A glutamate in a loop of bacterial ribonuclease N stands out at this site: two aromatic side chains of the starting nanobody press against it and both hydrogen-bond to it. All structures and binding effects described here come from computation rather than experiment.

Target: MGASLSLGLVPDSAQARRSTPQDTELSSPSGLAVAPLSSLPRQAQDVYGRIHQGGPFRYDKDGTVFFNRERALPRQPRGFYREYTVPTPGSRDRGARRIVCGGHELRQPETCFYTEDHYQSFLTIDPRR

Starting nanobody: QVQLVESGGALVQPGGSLRLSCAASGFTFRIVQSRWYRQAPGKEREWVAGIIIVIGDISYEDSVEGRFTISRDDARNTVYLQMNSLKPEDTAVYYCTKVAISLSDYRVKVYWGQGTQVTVSS

A model of the two together, with the target as the first chain:
Amino acid sequence: MGASLSLGLVPDSAQARRSTPQDTELSSPSGLAVAPLSSLPRQAQDVYGRIHQGGPFRYDKDGTVFFNRERALPRQPRGFYREYTVPTPGSRDRGARRIVCGGHELRQPETCFYTEDHYQSFLTIDPRR
Amino acid sequence: QVQLVESGGALVQPGGSLRLSCAASGFTFRIVQSRWYRQAPGKEREWVAGIIIVIGDISYEDSVEGRFTISRDDARNTVYLQMNSLKPEDTAVYYCTKVAISLSDYRVKVYWGQGTQVTVSS
């Protein structure tokens, strides 16, 4: 009878996977890329703060329902998304910058997104950075 | 550089089927969304269908839901639109778009193809 000696390589541990910024930025529940709030224009940061304060807002459309008709954001019931204008410095009109927030409480949105191309594409806002 | 090429547009009879393709090449950024739009002569462009690629969230405009199906072949960087039960009101130039992200500066870009003509004879 042969004795079988098996030299098992025991994994040191479940390696904590190092998240790269790109991996973290692509793993959000929305499936959209994530950007730190601090990486956005100052005007977007200001509007984000005003959303949590309930205003004041500059434009009549601010706080109105965003219908997400082109499904650029994850599907949600009507009324879940609200849009807010982000001022573009030097612009005579509303420009193309917006924040869209989703949730059930206007002052405590569950998630917010930023667009600079008039709703054609969005970044998910990470308020913790 | 980045190119999107739509193909598969043709003349078909009402009730017919077509499959459109959108092949992507030259992308160095990550593609996160793909969408189909259409524009009939003298009308505004309208959204038709889209996918959020990472989570597989697929959506359709109401008038095409149940008739059109979006699918993809990631190995070929290609998105498809299968169009069944075609109607004269589906006649349009069909455009593919892709949304790509540069994480180095947190920028997104939307890329458009040249369009492919679909004609449903009345």

Numbering is sequential along each chain. The glutamate is target Glu70, held by binder Tyr37 and Trp47. Substitutions are always in the binder, and each mutant is compared with the parent sequence, the best design so far.

## Mutant 1: Ile55→Ser, Asp57→Trp, Ile101→Leu, Tyr106→Met

In CDR2, Ile55 rests on target Ser30 and Gly31, while Asp57 grazes Pro74 and Arg75. In CDR3, Ile101 meets target Ala33, and Tyr106 covers Ala35, Pro36 and Ser39.

The mutant is a much poorer predicted binder. It cannot be placed reliably on the target, and no single substitution can be blamed.

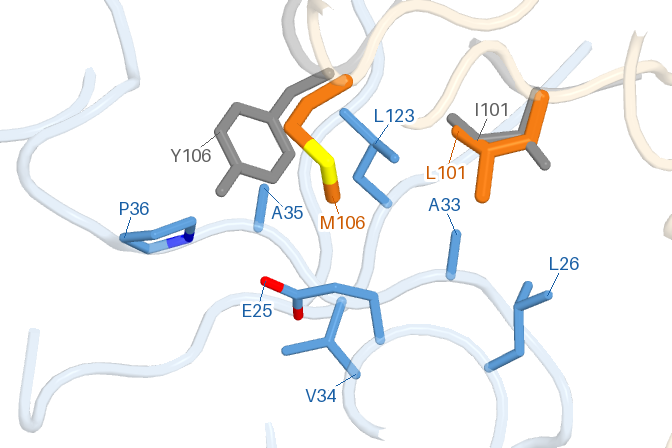
Tyr106→Met and Ile101→Leu overlaid on the parent's pose near target Ala33, Ala35 and Pro36, with old side chains gray, new ones orange and the target blue. Only one of the repeated predictions is pictured each time, with dashes for its possible hydrogen bonds; some don't hold up in repeat predictions, and the text doesn't count them.

## Mutant 2: Ile101→Phe

Ile101 touches only target Ala33. Phenylalanine is predicted to be beneficial and joins the parent sequence.

The ring keeps that contact and also reaches target Glu25 and Leu123. It probably fills space that isoleucine leaves open, bridging separate stretches of the target chain.

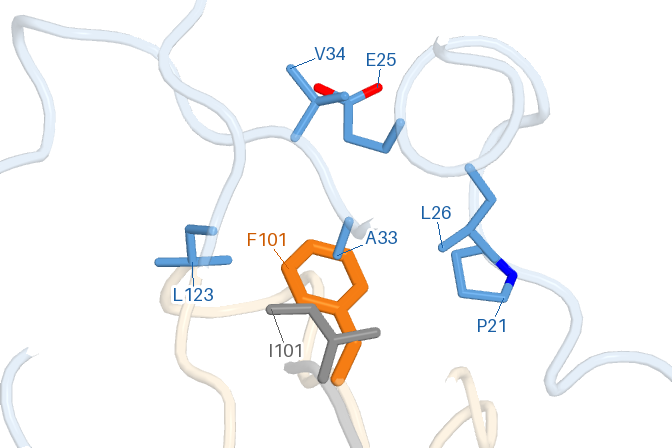
Ile101→Phe near target Glu25, Ala33 and Leu123, with the old binder overlaid on the new pose.

## Mutant 3: Ile31→Phe, Arg35→Ile, Val99→Met, Arg107→Val

Ile31 has no stable partner, Arg35 hydrogen-bonds to the backbone of target Gln120, Val99 touches target Ser121, and Arg107 forms a salt bridge with target Glu116.

Together the substitutions are predicted to be strongly deleterious, and no dependable pose emerges. Losing both arginines' polar contacts is a plausible cause, though not an isolated one.

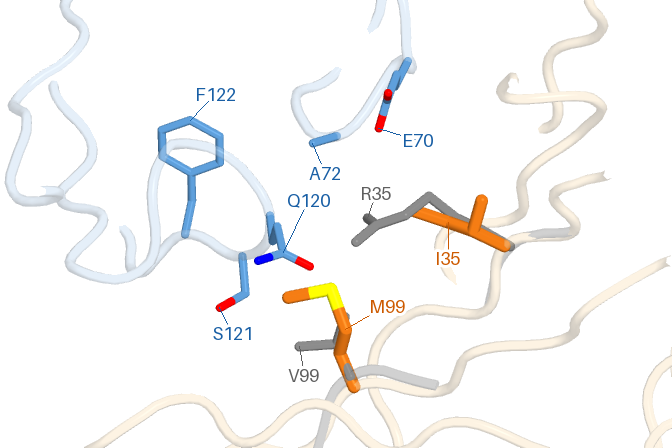
Val99→Met and Arg35→Ile overlaid on the parent's pose near target Gln120 and Ser121.

## Mutant 4: Arg107→Lys

Arg107 lies against target Glu116 and pairs with its charge. Lysine is predicted to be neutral and is not adopted. The salt bridge survives, suggesting that either positive side chain serves.

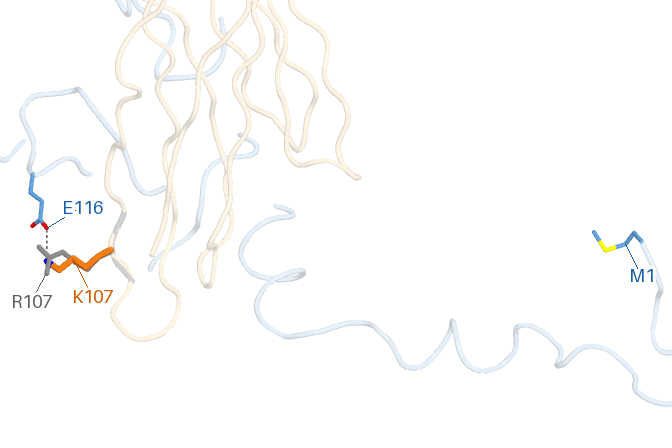
Arg107→Lys beside target Glu116.

## Mutant 5: Phe27→Val, Ile52→Asn, Val54→Asn, Ile58→Asp

Ile52 sits against target Gly31, Leu32 and Pro74, and Val54 brushes target Leu26 and Gly31. Phe27 and Ile58 make no lasting contact.

The result is a poorer predicted binder. The pose shifts, and although Asn54 hydrogen-bonds to the backbone of target Gly31, Asn52 loses Leu32 and Pro74. Binder Trp47 also loses its bond to target Glu70. These losses may outweigh the new bond.

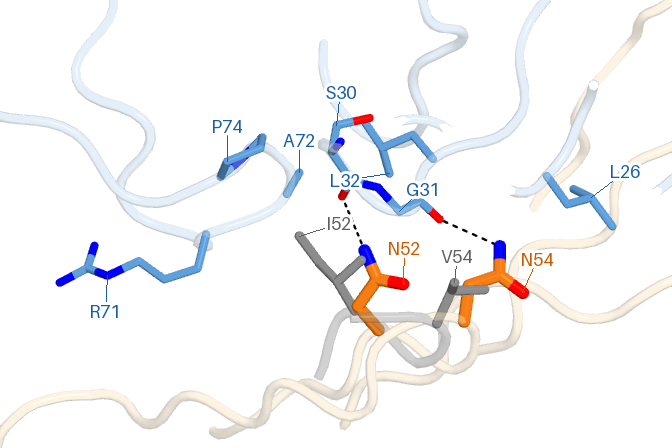
Ile52→Asn and Val54→Asn near target Gly31, Leu32 and Pro74.

## Mutant 6: Phe27→Trp

Phe27, in CDR1, has no consistent target contact. Predicted binding is essentially unchanged, so the parent sequence stands. The pose moves, but the larger ring likewise finds no steady partner.

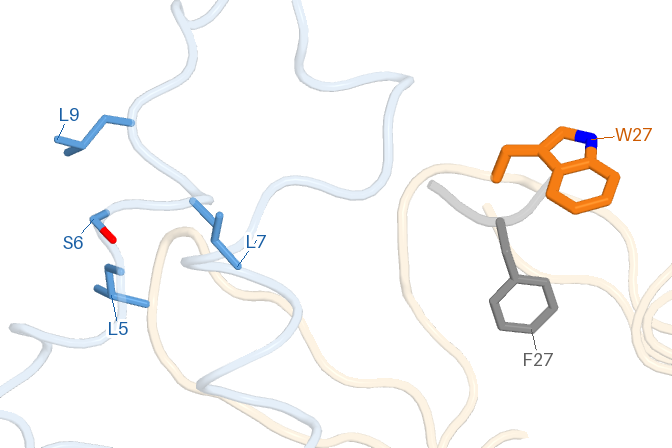
Phe27→Trp with target Leu5, Ser6, Leu7 and Leu9.

## Mutant 7: Ile58→Asp

Ile58 does not engage the target. On its own, aspartate is predicted to be neutral and is not kept. Its backbone hydrogen-bonds to target Arg75 while binder Ile55 leaves target Gly31, possibly an even trade.

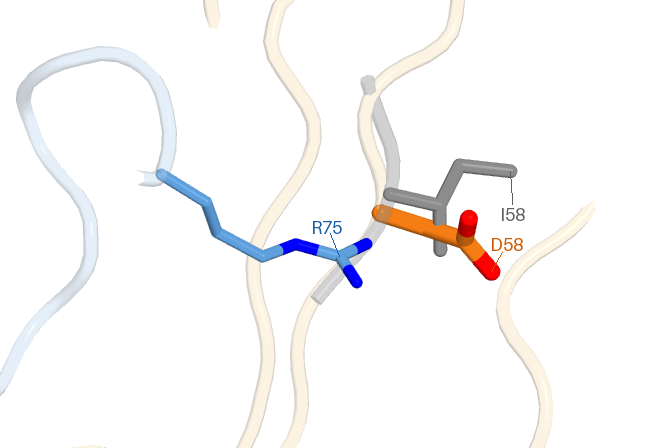
Ile58→Asp beside target Arg75.

## Mutant 8: Phe101→Tyr

Phe101 spans target Glu25, Ala33 and Leu123. Tyrosine gives a comparable predicted binder, and phenylalanine stays.

The new ring retains these contacts, touches target Leu26 and hydrogen-bonds to the backbone of Val34. That bond may only repay the cost of stripping water from the hydroxyl.

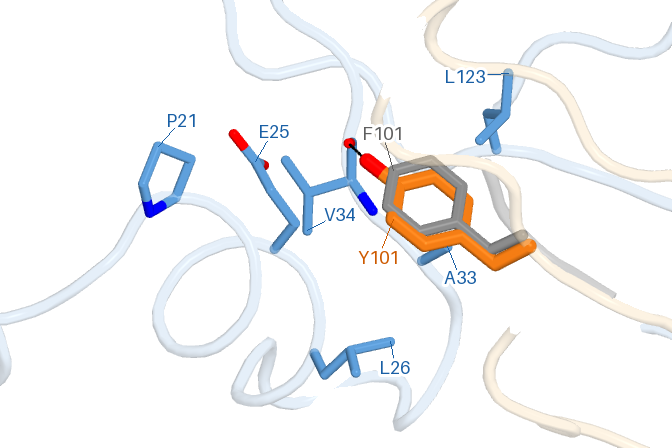
Phe101→Tyr among target Glu25, Leu26, Ala33, Val34 and Leu123.

## Mutant 9: Phe29→Tyr

Phe29, in CDR1, lacks a steady partner. The substitution is predicted to be neutral and is set aside. Tyrosine also stays unengaged, so its hydroxyl appears to add nothing.

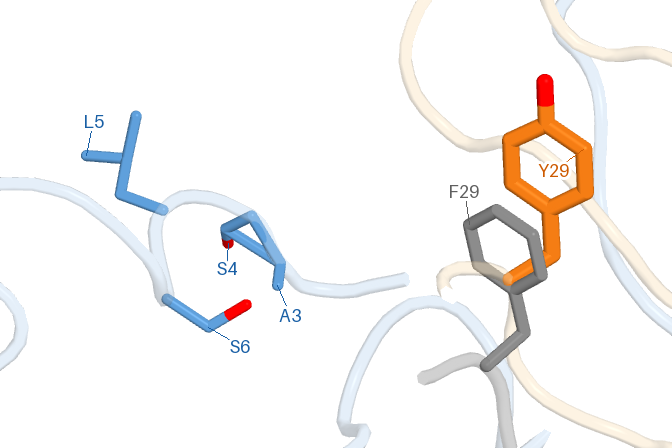
Phe29→Tyr with target Ala3, Ser4, Leu5 and Ser6.

## Mutant 10: Ile58→Tyr

Ile58 lies outside the contact surface. This mutant is neither a better nor a poorer predicted binder, and isoleucine remains.

Tyrosine makes no stable contact. In a shifted pose, binder Val54 gains target Gly31 while binder Ile52 loses target Leu32, changes that may cancel.

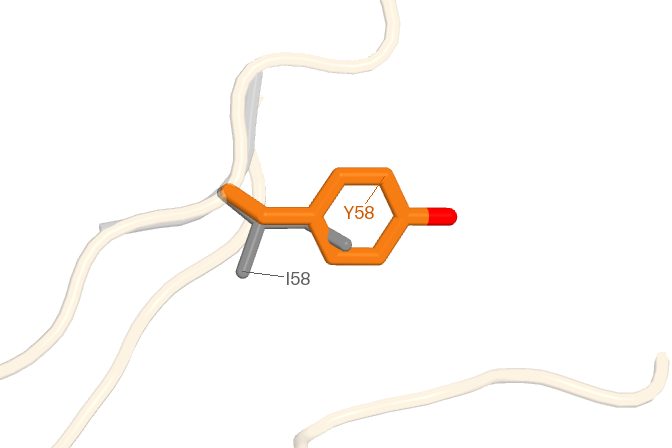
Ile58→Tyr, with no target residue close enough to draw.

## Mutant 11: Phe29→Asp

Here a small acid replaces the unengaged ring of Phe29. The predicted effect is neutral, leaving the parent sequence as it is. Aspartate finds no lasting partner either, which probably explains why its charge is tolerated.

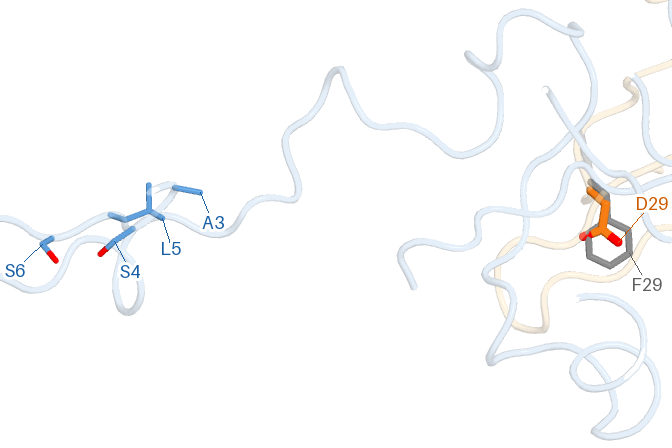
Phe29→Asp with target Ala3, Ser4, Leu5 and Ser6.

## Mutant 12: Phe29→Leu

Phe29, still without a regular contact, becomes aliphatic. Predicted binding stays level, and leucine is not retained. The pose shifts without engaging it, so this side chain seems to matter little.

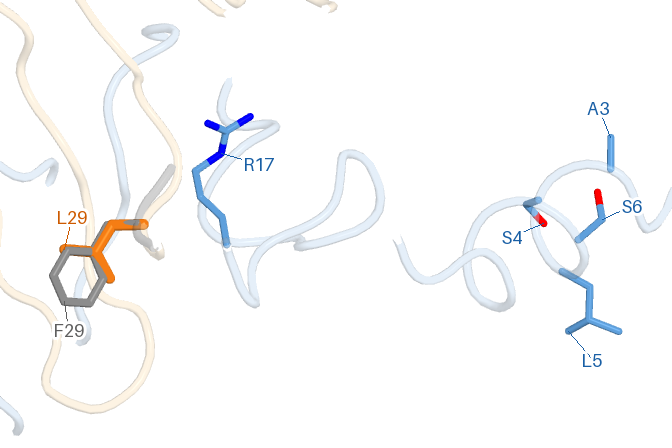
Phe29→Leu with target Ala3 to Ser6 and Arg17.

## Mutant 13: Val108→Asn

Val108, in CDR3, lies against target Ser121 and Leu123. The mutant is a better predicted binder and becomes the parent sequence.

Asparagine preserves both contacts and adds hydrogen bonds to target Ser121 and the backbone of Phe122. Its compact amide likely satisfies polar groups that valine can only cover.

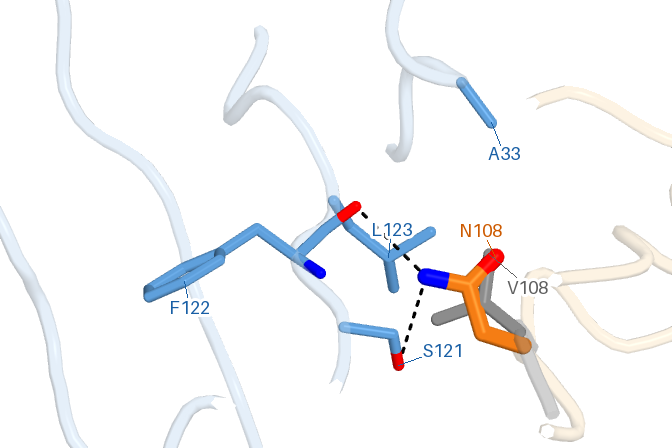
Val108→Asn beside target Ser121, Phe122 and Leu123.

## Mutant 14: Arg30→Asn, Val32→Ile, Gln33→Ile, Tyr106→Leu

Arg30 hydrogen-bonds to target Gln22 and leans on Leu26, which binder Val32 just reaches. Gln33 bonds to the backbone of target Ala72, and Tyr106 covers target Ala35, Pro36 and Ser39.

This combination is predicted to be severely deleterious. With no trustworthy pose, the contacts cannot show which change matters most.

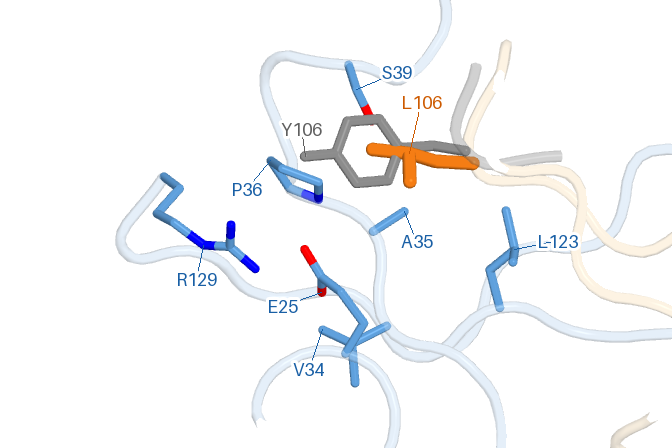
Tyr106→Leu overlaid on the parent's pose near target Ala35, Pro36 and Ser39.

## Mutant 15: Asn108→Lys

Asn108 hydrogen-bonds to target Ser121 and the Phe122 backbone, and touches Leu123. Lysine makes a far poorer predicted binder.

It keeps the Ser121 bond but loses the backbone bond, and binder Arg107 loses its salt bridge to target Glu116. A second long, positive side chain may disturb its neighbour's pairing.

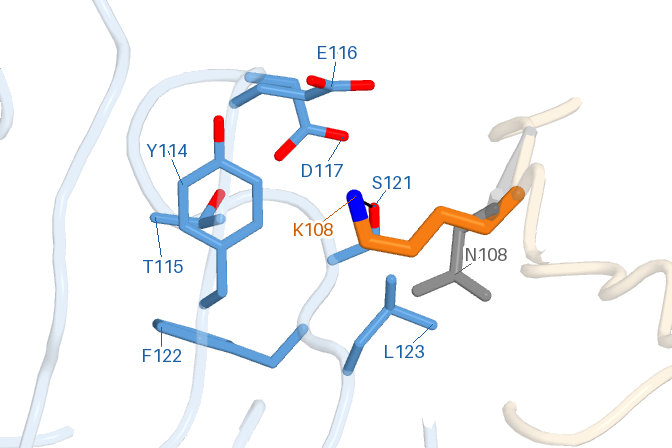
Asn108→Lys near target Glu116, Ser121, Phe122 and Leu123.

## Mutant 16: Phe29→Asp, Asp57→Glu, Leu103→Pro, Arg107→Lys

Phe29 is unengaged, Asp57 skims target Pro74 and Arg75, Leu103 rests on target Glu25, and Arg107 pairs with target Glu116. The set is predicted to be beneficial, and all four enter the parent sequence.

Glu57 settles against target Pro74 and Arg75 and bonds to the latter's backbone. Lys107 keeps the salt bridge, while Asp29 and Pro103 only graze target Gln22. Glutamate's longer reach is a plausible explanation, since the substitutions at 29 and 107 are individually neutral in an earlier parent, but neither Glu57 nor Pro103 is tested alone.

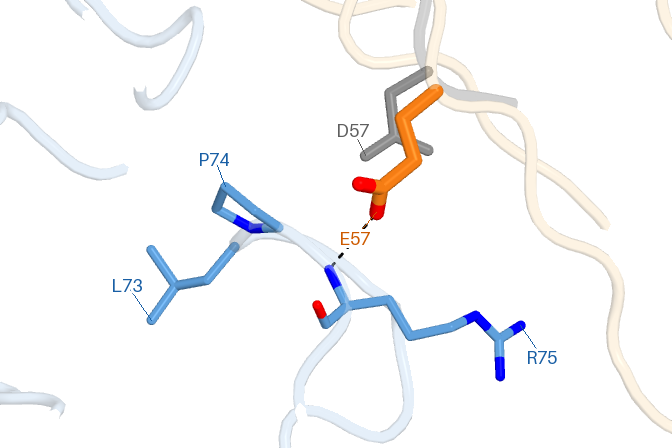
Asp57→Glu beside target Leu73, Pro74 and Arg75.

## Mutant 17: Gln33→Ile

Gln33 touches target Leu32 and hydrogen-bonds to the backbone of Ala72. Isoleucine is predicted to be strongly deleterious and is rejected.

Both contacts vanish, Ile33 meets target His52 instead, and binder Ile52 loses target Leu73. The glutamine amide probably helps hold the binder in register, and its loss may also contribute to the outcome of mutant 14.

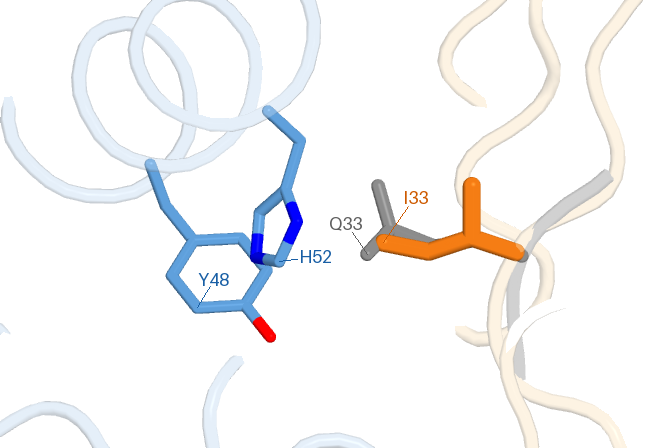
Gln33→Ile near target Tyr48 and His52, with the old binder overlaid on the new pose.

## What the target wants

The best design is mutant 16, a far better predicted binder than the start. It carries Phe29→Asp, Asp57→Glu, Ile101→Phe, Leu103→Pro, Arg107→Lys and Val108→Asn.

Final nanobody: QVQLVESGGALVQPGGSLRLSCAASGFTDRIVQSRWYRQAPGKEREWVAGIIIVIGEISYEDSVEGRFTISRDDARNTVYLQMNSLKPEDTAVYYCTKVAFSPSDYKNKVYWGQGTQVTVSS

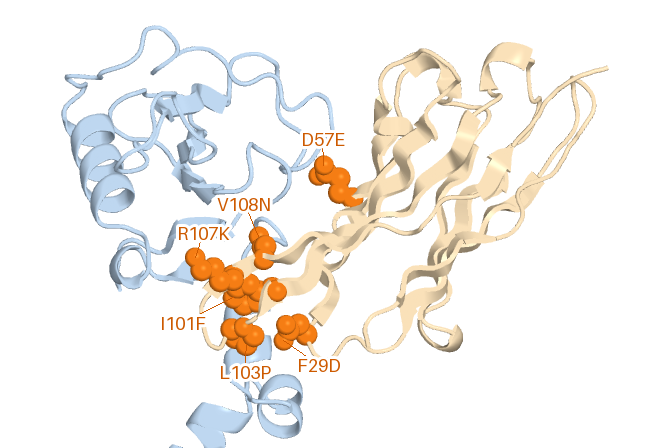
The final complex, with the target pale blue, the binder pale orange and side chains that differ from the start as orange spheres.

The predictions most clearly favor an aromatic ring at binder position 101, spanning target Glu25, Ala33 and Leu123, and amides at 108 and 33 that bond to the target backbone at Phe122 and Ala72. Either arginine or lysine at 107 pairs with target Glu116. With less certainty, they favor glutamate at 57 and a hydrophobic residue at 52.

Binder Tyr37 and Trp47 still hold target Glu70, though neither is varied. Binder Arg35 and Tyr106 change only within much poorer predicted binders, so keeping them is prudent. Positions 27, 29 and 58 tolerate the single substitutions tried without predicted gain. The clearest things to avoid are isoleucine at 33 and lysine at 108, each of which gives up a hydrogen bond to the target backbone.